Designing a nanobody against a Gallionellaceae phosphatase domain

The target is a tyrosine-specific protein phosphatase domain-containing protein from Gallionellaceae, possibly just one domain of it.

Target sequence: MPLKNVMFTGREQAESRHGWPDWAIISITEPDYYPANLQPGWHSVLRLEFDDIVETRDPYVLFTHQQARVIIEFVRECHIRSCEGILVHCKAGVSRSAAVAKWISEKHHLAFPAGYDLYNRHVYAVLRDEYMLG

Starting nanobody: QVQLVESGGGLVQAGGSLRLSCAASGRTGSVFWVGWFRQAPGKEREFVAVVDGSGGSTDYAHSVKGRFTISRDNAKNTVYLQMNSLKPEDTAVYYCAVFGLDSELRQLFYWGQGTQVTVSS

Co-folded model of the target and the binder:
Amino acid sequence: MPLKNVMFTGREQAESRHGWPDWAIISITEPDYYPANLQPGWHSVLRLEFDDIVETRDPYVLFTHQQARVIIEFVRECHIRSCEGILVHCKAGVSRSAAVAKWISEKHHLAFPAGYDLYNRHVYAVLRDEYMLG
Amino acid sequence: QVQLVESGGGLVQAGGSLRLSCAASGRTGSVFWVGWFRQAPGKEREFVAVVDGSGGSTDYAHSVKGRFTISRDNAKNTVYLQMNSLKPEDTAVYYCAVFGLDSELRQLFYWGQGTQVTVSS
């Protein structure tokens, strides 16, 4: 069954709801920060830690090609196992989660907010480039 | 369906203060994030500040931290940007935007019309 939906939101909204049994969640937090307190019930959970930056800047952690491969494989597994949707969250739901959701929406031909341009450019570009190489 | 109206812009001398308001109307919703963005002539729109649905979590662009404060009054569906110690570099059209999921779990993304802030030397 094809993946039908992708959405993105902030940490507060992600933590406030029970998991949807047919939906996976990708949880993005800052490195060495308290993990998101996700409620039970999600089909699958992927947790990643990286900062909202677009170029190397110590001590912050830039999104890597290896993290992109993990996301790509997770989304592929969700598609194969008939997940209905994927919710992606970060802190504010503006930049990092939007970049991942944008990439998913393009890969699977899903709705994404028209004119949304606030996504993290680096995260999006690395996902696009890593998928094309694989 | 959320409509956003910004107000409070104007002309002010450097070192002065302004308070911008972003009033949301339309369907009463869930808790959603609201942000302020600005665009100076010939430049791309840039992030200024954001506040979460409860008002408990905020974030700011590096250039405004310590001078600008974002807050919200959920009883009035209004978000404020208090801008102190204004500089000519703060001159721009200021926009508010909403994002997140509404109470019907639909993806939100709406801009306001913008309000002009001009800071003179």
């Amino acid at each position: 069954m094809p993946l039908k939906n992708v959405m993105f939101t902030g940490r507060e909204q992600a933590e406030s709801r029970h998991g949807w049994p047919d939906w996976a969640i990708i949880s993005i937090t800052e490195p060495d920060y308290y993990p998101a307190n996700l409620q039970p019930g999600w089909h699958s959970v992927l947790r990643l830690e990286f900062d909202d930056i677009v170029e190397t800047r110590d001590p912050y952690v830039l999104f890597t090609h290896q993290q992109a491969r993990v996301i790509i494989e997770f989304v592929r597994e969700c598609h194969i196992r008939s997940c209905e949707g994927i919710l992606v969250h970060c802190k504010a739901g503006v930049s990092r989660s939007a970049a991942v959701a944008k990439w998913i929406s393009e890969k699977h031909h899903l709705a994404f907010p028209a004119g949304y341009d606030l996504y993290n450019r680096h995260v999006y570009a690395v996902l696009r480039d890593e998928y094309m190489l694989g | 369906q959320v409509q956003l109206v910004e107000s409070g812009g104007g002309l002010v001398q450097a070192g002065g203060s302004l308070r911008l308001s972003c009033a949301a109307s339309g369907r009463t919703g869930s808790v959603f994030w609201v942000g302020w963005f600005r665009q100076a002539p010939g430049k791309e729109r840039e992030f200024v500040a954001v506040v979460d649905g409860s008002g408990g979590s905020t974030d700011y662009a590096h250039s405004v931290k310590g001078r600008f404060t974002i807050s919200r009054d959920n009883a009035k569906n209004t978000v404020y940007l208090q801008m102190n110690s204004l500089k000519p570099e703060d001159t721009a059209v200021y926009y508010c935007a909403v994002f997140g999921l509404d109470s019907e779990l639909r993806q939100l993304f709406y801009w306001g019309q913008g309000t002009q802030v001009t800071v003179s030397s």

The site includes the target's strand residues Val6 to Thr9, helical Glu12 and Gln13, and loop residues Trp20, Lys91 to Val94 and Pro113 to Leu118. Numbering is sequential along each chain, without an antibody scheme. All structures and outcomes here are computed, and none comes from an experiment. Each variant makes swaps in the reference, the best binder so far, and is compared with it.

1. Problem: The binder's Asp52, in CDR2, sits near the target's Glu12, another negative charge. What does D52L do? Solution: Predicted binding is stronger, and this becomes the reference. Leu52 packs against the target's Glu12 and Ala92. The pose shifts: the binder's Trp33 gains contacts with the target's Gly93 and Val94, while its Leu101 loses Thr9 and Gln13. Relieving repulsion may help, but the shift complicates that reading.

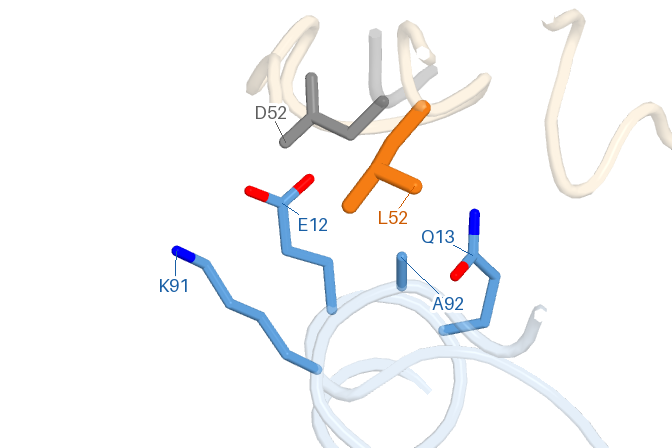
D52L near the target's Glu12 and Ala92, with the old side chain gray, the new one orange and target residues blue. Throughout, dashed lines are the polar contacts of just the one model drawn; a bond that most other predictions lack is treated as absent in the text.

2. Problem: Ser57, in CDR2, hydrogen-bonds to the target's Glu12. How does S57M fare? Solution: It ranks worse and is dropped. Methionine only grazes Glu12. Losing the hydroxyl's bond probably costs more than is recovered by a new salt bridge from the binder's Asp59 to the target's Lys91.

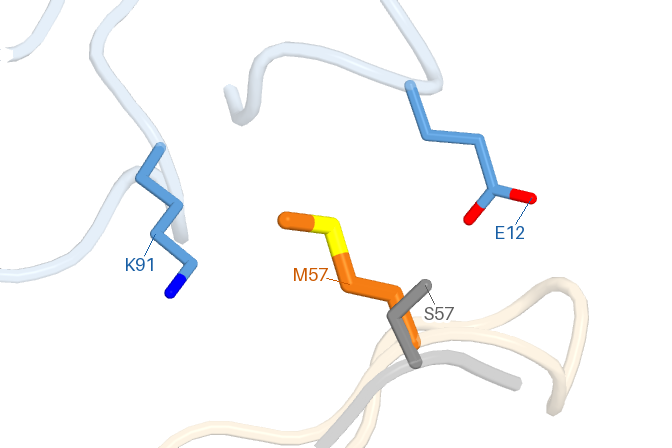
S57M with the target's Glu12 and Lys91.

3. Problem: Gly53, in CDR2, just brushes the target's Gln13. What follows from G53H? Solution: The modelled interaction gets weaker, so glycine stays. Histidine finds no lasting partner, the pose moves, and the binder's Trp33 loses the target's Gly93 and Val94. The loop may need glycine's small size or flexibility.

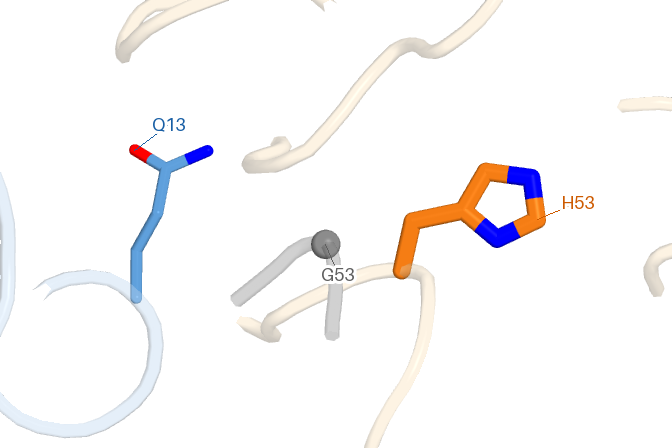
G53H beside the target's Gln13.

4. Problem: Gln107, in CDR3, lies against the target's Met7 and hydrogen-bonds to the backbone of Phe8. What about Q107L? Solution: It ranks far worse and is discarded. No reliable pose emerges. Leucine's side chain cannot hydrogen-bond, which suggests that the strand's backbone needs a polar partner.

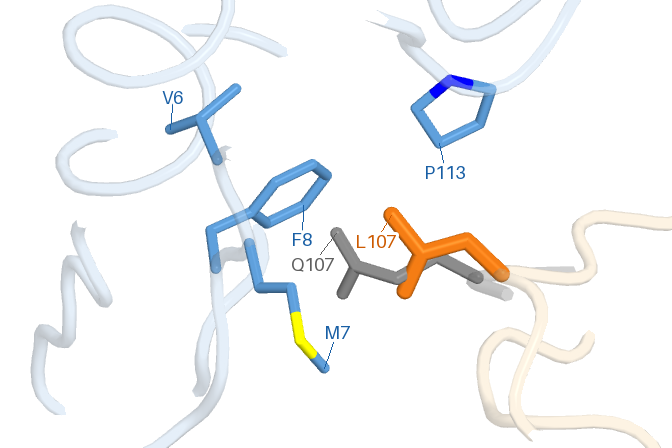
Q107L with the target's Val6, Met7, Phe8 and Pro113.

5. Problem: Ser57 bonds to the target's Glu12, and CDR3's Phe99 nestles against the target's Phe8, Pro113 and Tyr116. How does S57D+F99W compare? Solution: Predicted binding is much weaker, and neither swap is kept. The binder's placement is uncertain. Aspartate could repel Glu12 and tryptophan could crowd its neighbors, but the effects cannot be separated.

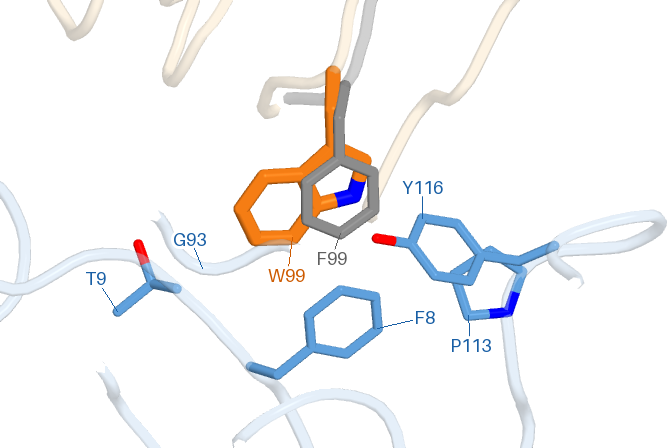
F99W among the target's Phe8, Pro113 and Tyr116.

6. Problem: Phe99 meets the target's two aromatic rings and proline at Phe8, Tyr116 and Pro113. What does F99E do? Solution: It is predicted to weaken binding greatly, so the reference stands. There is no dependable pose, plausibly because burying a charge in this hydrophobic patch is costly.

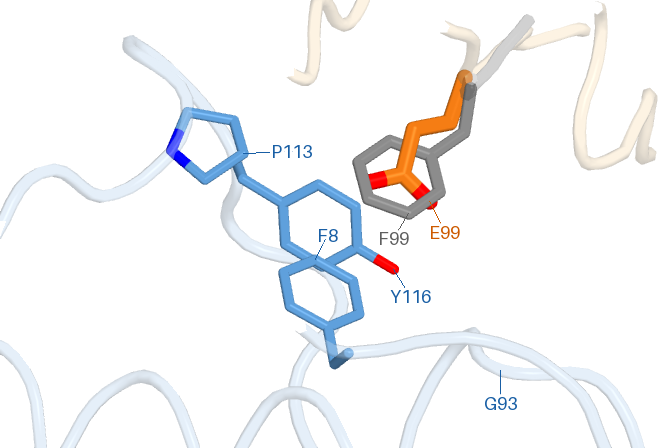
F99E with the target's Phe8, Gly93, Pro113 and Tyr116.

7. Problem: Ser54, in CDR2, makes only glancing contact with the target's Glu12 and Gln13. Where does S54H rank? Solution: About level with the reference, which is retained. Histidine skims the same residues and the target's Ser16, apparently adding no firm contact.

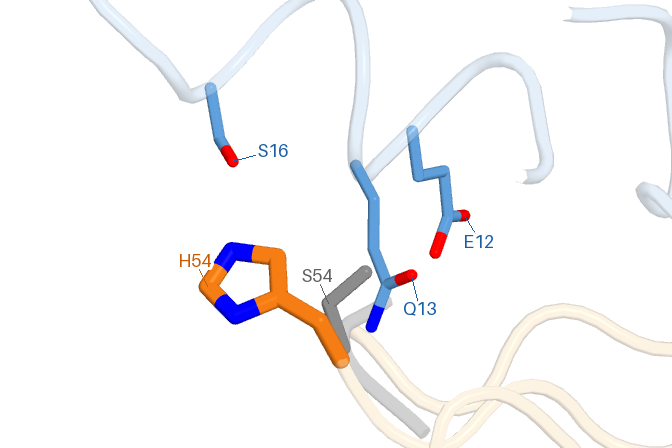
S54H near the target's Glu12, Gln13 and Ser16.

8. Problem: Ser57 bonds to the target's Glu12, while CDR3's Phe109 rests on the target's Gly115, Tyr116 and Leu118. What comes of S57N+F109R? Solution: The modelled interaction gets far weaker, and both swaps are dropped. No convincing pose is found. Arginine may suit that nonpolar surface poorly, though asparagine could also contribute.

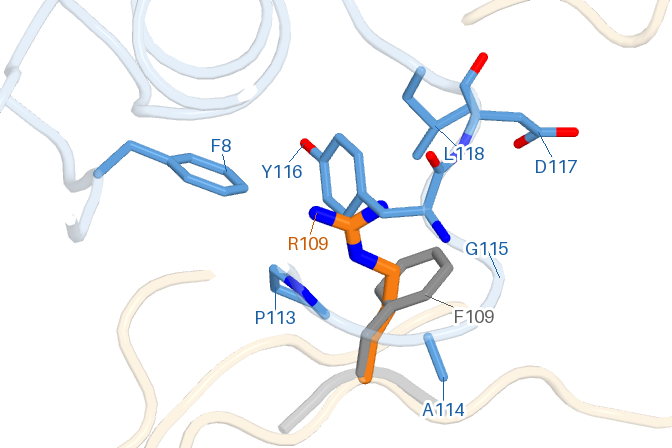
F109R laid onto the reference's pose, with the target's Gly115, Tyr116 and Leu118.

9. Problem: Phe32, in CDR1, packs against the target's Thr9 and Gln13, and makes a backbone hydrogen bond to Gln13. What does F32H do? Solution: Predicted binding is essentially unchanged, and phenylalanine stays. Histidine keeps the Gln13 contacts and hydrogen-bonds to Thr9, seemingly an even trade for the lost packing.

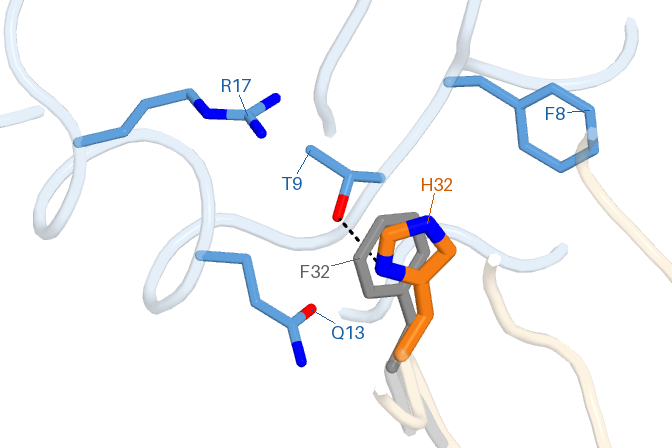
F32H with the target's Thr9, Gln13 and Arg17.

10. Problem: Phe99's ring contacts the target's Phe8, Pro113 and Tyr116. How does F99M fare? Solution: It ranks worse and is set aside. Methionine reaches the same partners, but the binder's Trp33 loses the target's Leu118. A flexible chain probably fits this patch less well than a phenyl ring.

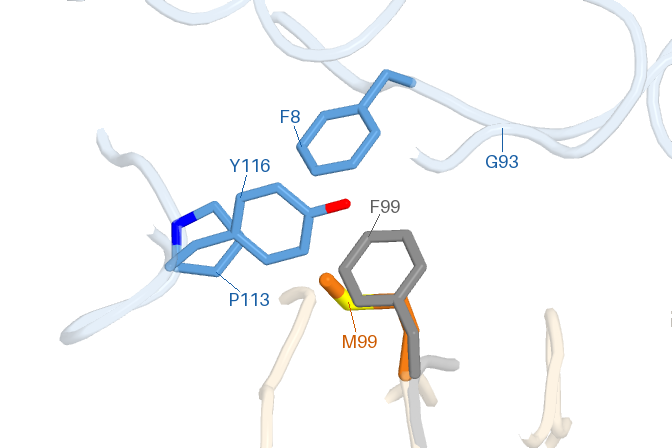
F99M among the target's Phe8, Pro113 and Tyr116.

11. Problem: Gly29, in CDR1, has no lasting target contact, and Ser54 grazes the target's Glu12 and Gln13. What follows from G29F+S54L? Solution: The pair is predicted to strengthen binding, and both swaps enter the reference. Leu54 packs against Gln13, and the binder's Asp59 forms a salt bridge with the target's Lys91. Phe29 finds no steady partner but might shape its loop, so neither swap can take sole credit.

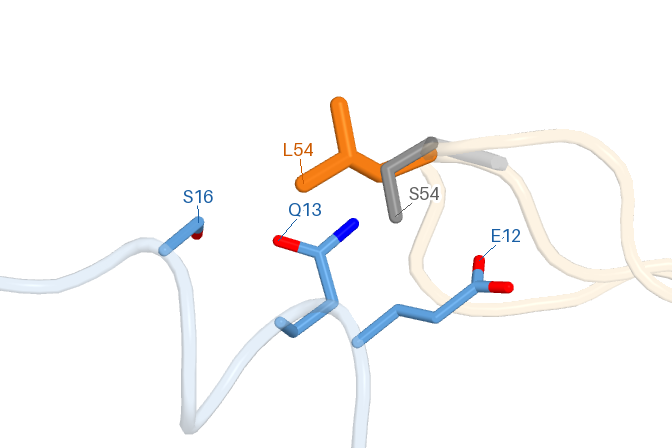
S54L near the target's Glu12, Gln13 and Ser16.

12. Problem: Leu52 lies against the target's Glu12 and Ala92. What does L52D, restoring the starting residue, do? Solution: Predicted binding is much stronger, making this the reference. Despite the like charge nearby, Asp52 packs against the target's Glu12 and Gln13, and the binder's Gly55 gains a backbone hydrogen bond to Glu12. Since leucine ranked better in variant 1, the preference evidently depends on context: with Phe29 and Leu54 present, aspartate may let CDR2 settle against the helix.

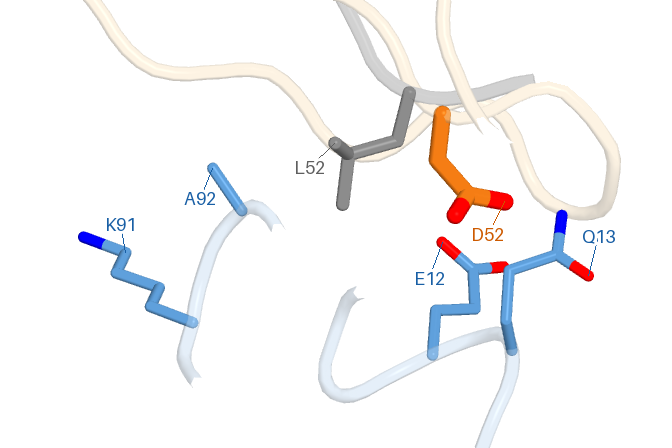
L52D with the target's Glu12, Gln13, Lys91 and Ala92.

13. Problem: Asp52 touches the target's Glu12 and Gln13. Gln107 now bonds to the backbone of the target's Val6 and Phe8, and packs against Met7, Phe8 and Pro113. How does D52N+Q107V compare? Solution: It ranks far worse and is discarded. Asn52 hydrogen-bonds to Gln13, Val107 keeps only Pro113, and the binder's Val31 and Phe32 lose backbone bonds to Gln13. The lost strand bonds are a likely cause, though this pair alone cannot establish that.

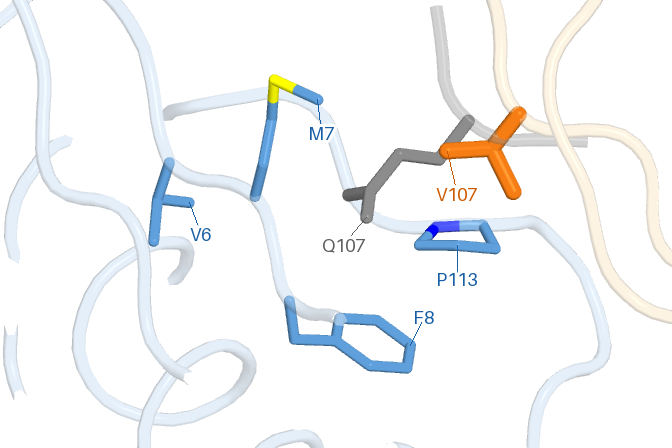
Q107V with the target's Val6, Met7, Phe8 and Pro113.

14. Problem: Asp52 packs against the target's Gln13 and negatively charged Glu12. What does D52N do alone? Solution: The modelled interaction holds about steady, and aspartate is retained. Asparagine stays against Glu12 and bonds to Gln13, while the binder's Val31 loses its bond to Gln13 and its Asp59 loses the salt bridge. Small size and polarity seem to matter more here than charge. This points to Q107V as the main liability in variant 13.

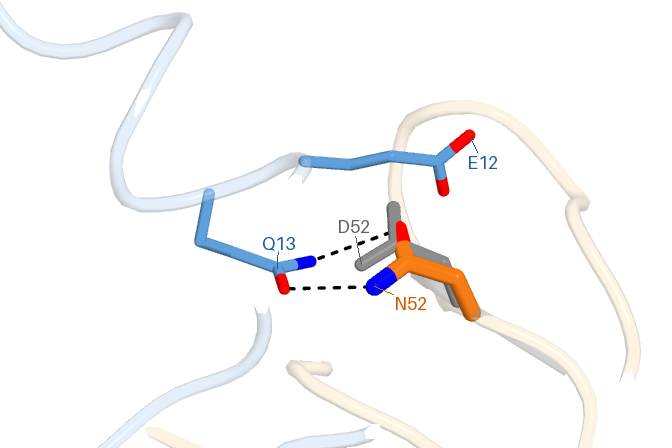
D52N beside the target's Glu12 and Gln13.

15. Problem: Phe109 covers the target's Gly115, Tyr116 and Leu118. What comes of F109W? Solution: Predicted binding is far weaker, so the reference stands. The variant has no trustworthy pose. Tryptophan is also aromatic, but its double ring may be too large for this spot.

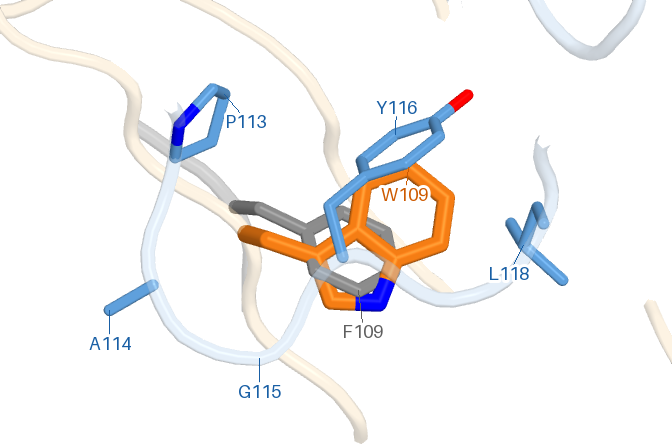
F109W laid onto the reference's pose, with the target's Gly115, Tyr116 and Leu118.

16. Problem: Phe109 presents a plain ring to the target's Gly115, Tyr116 and Leu118. What does F109Y, adding a hydroxyl, do? Solution: It ranks much worse and is dropped. The pose shifts, putting tyrosine against the target's Ala111, Phe112 and Pro113, and the binder's Trp33 loses the target's Gly93 and Val94. The original spot probably has no room for the hydroxyl.

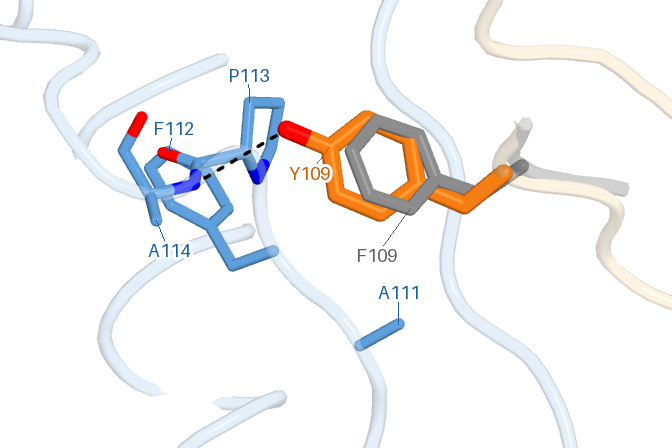
F109Y with the target's Ala111, Phe112 and Pro113, the reference laid onto the new pose.

The best design is variant 12, which differs from the start only by G29F+S54L. It ranks far better than the start, and its interface is predicted with confidence.

Final nanobody: QVQLVESGGGLVQAGGSLRLSCAASGRTFSVFWVGWFRQAPGKEREFVAVVDGLGGSTDYAHSVKGRFTISRDNAKNTVYLQMNSLKPEDTAVYYCAVFGLDSELRQLFYWGQGTQVTVSS

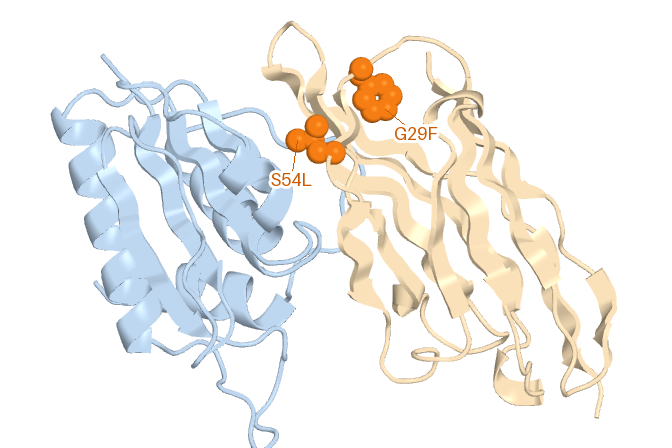
The whole final complex, target pale blue and binder pale orange, with side chains that differ from the start as orange spheres.

What does this target want from a binder? The predictions favor phenylalanine at binder positions 99 and 109, against the target's Phe8 and its Pro113 to Leu118 loop, and glutamine at 107 to hydrogen-bond to the strand backbone. The binder's Trp33, Phe37, Leu101, Leu105 and Trp111 add hydrophobic contacts, and its Asp59 pairs with the target's Lys91, though none was varied.

Facing the target's Glu12 and Gln13, the predictions favor Gly53 and Ser57 in the binder, with phenylalanine or histidine at 32. They also favor Leu54 together with Phe29, and in that setting aspartate or asparagine at 52. They disfavor glutamate or methionine at 99, larger rings at 109, nonpolar side chains at 107, histidine at 53 and methionine at 57. A nearby like charge need not be avoided on principle, and a swap is worth retesting once its neighbors change.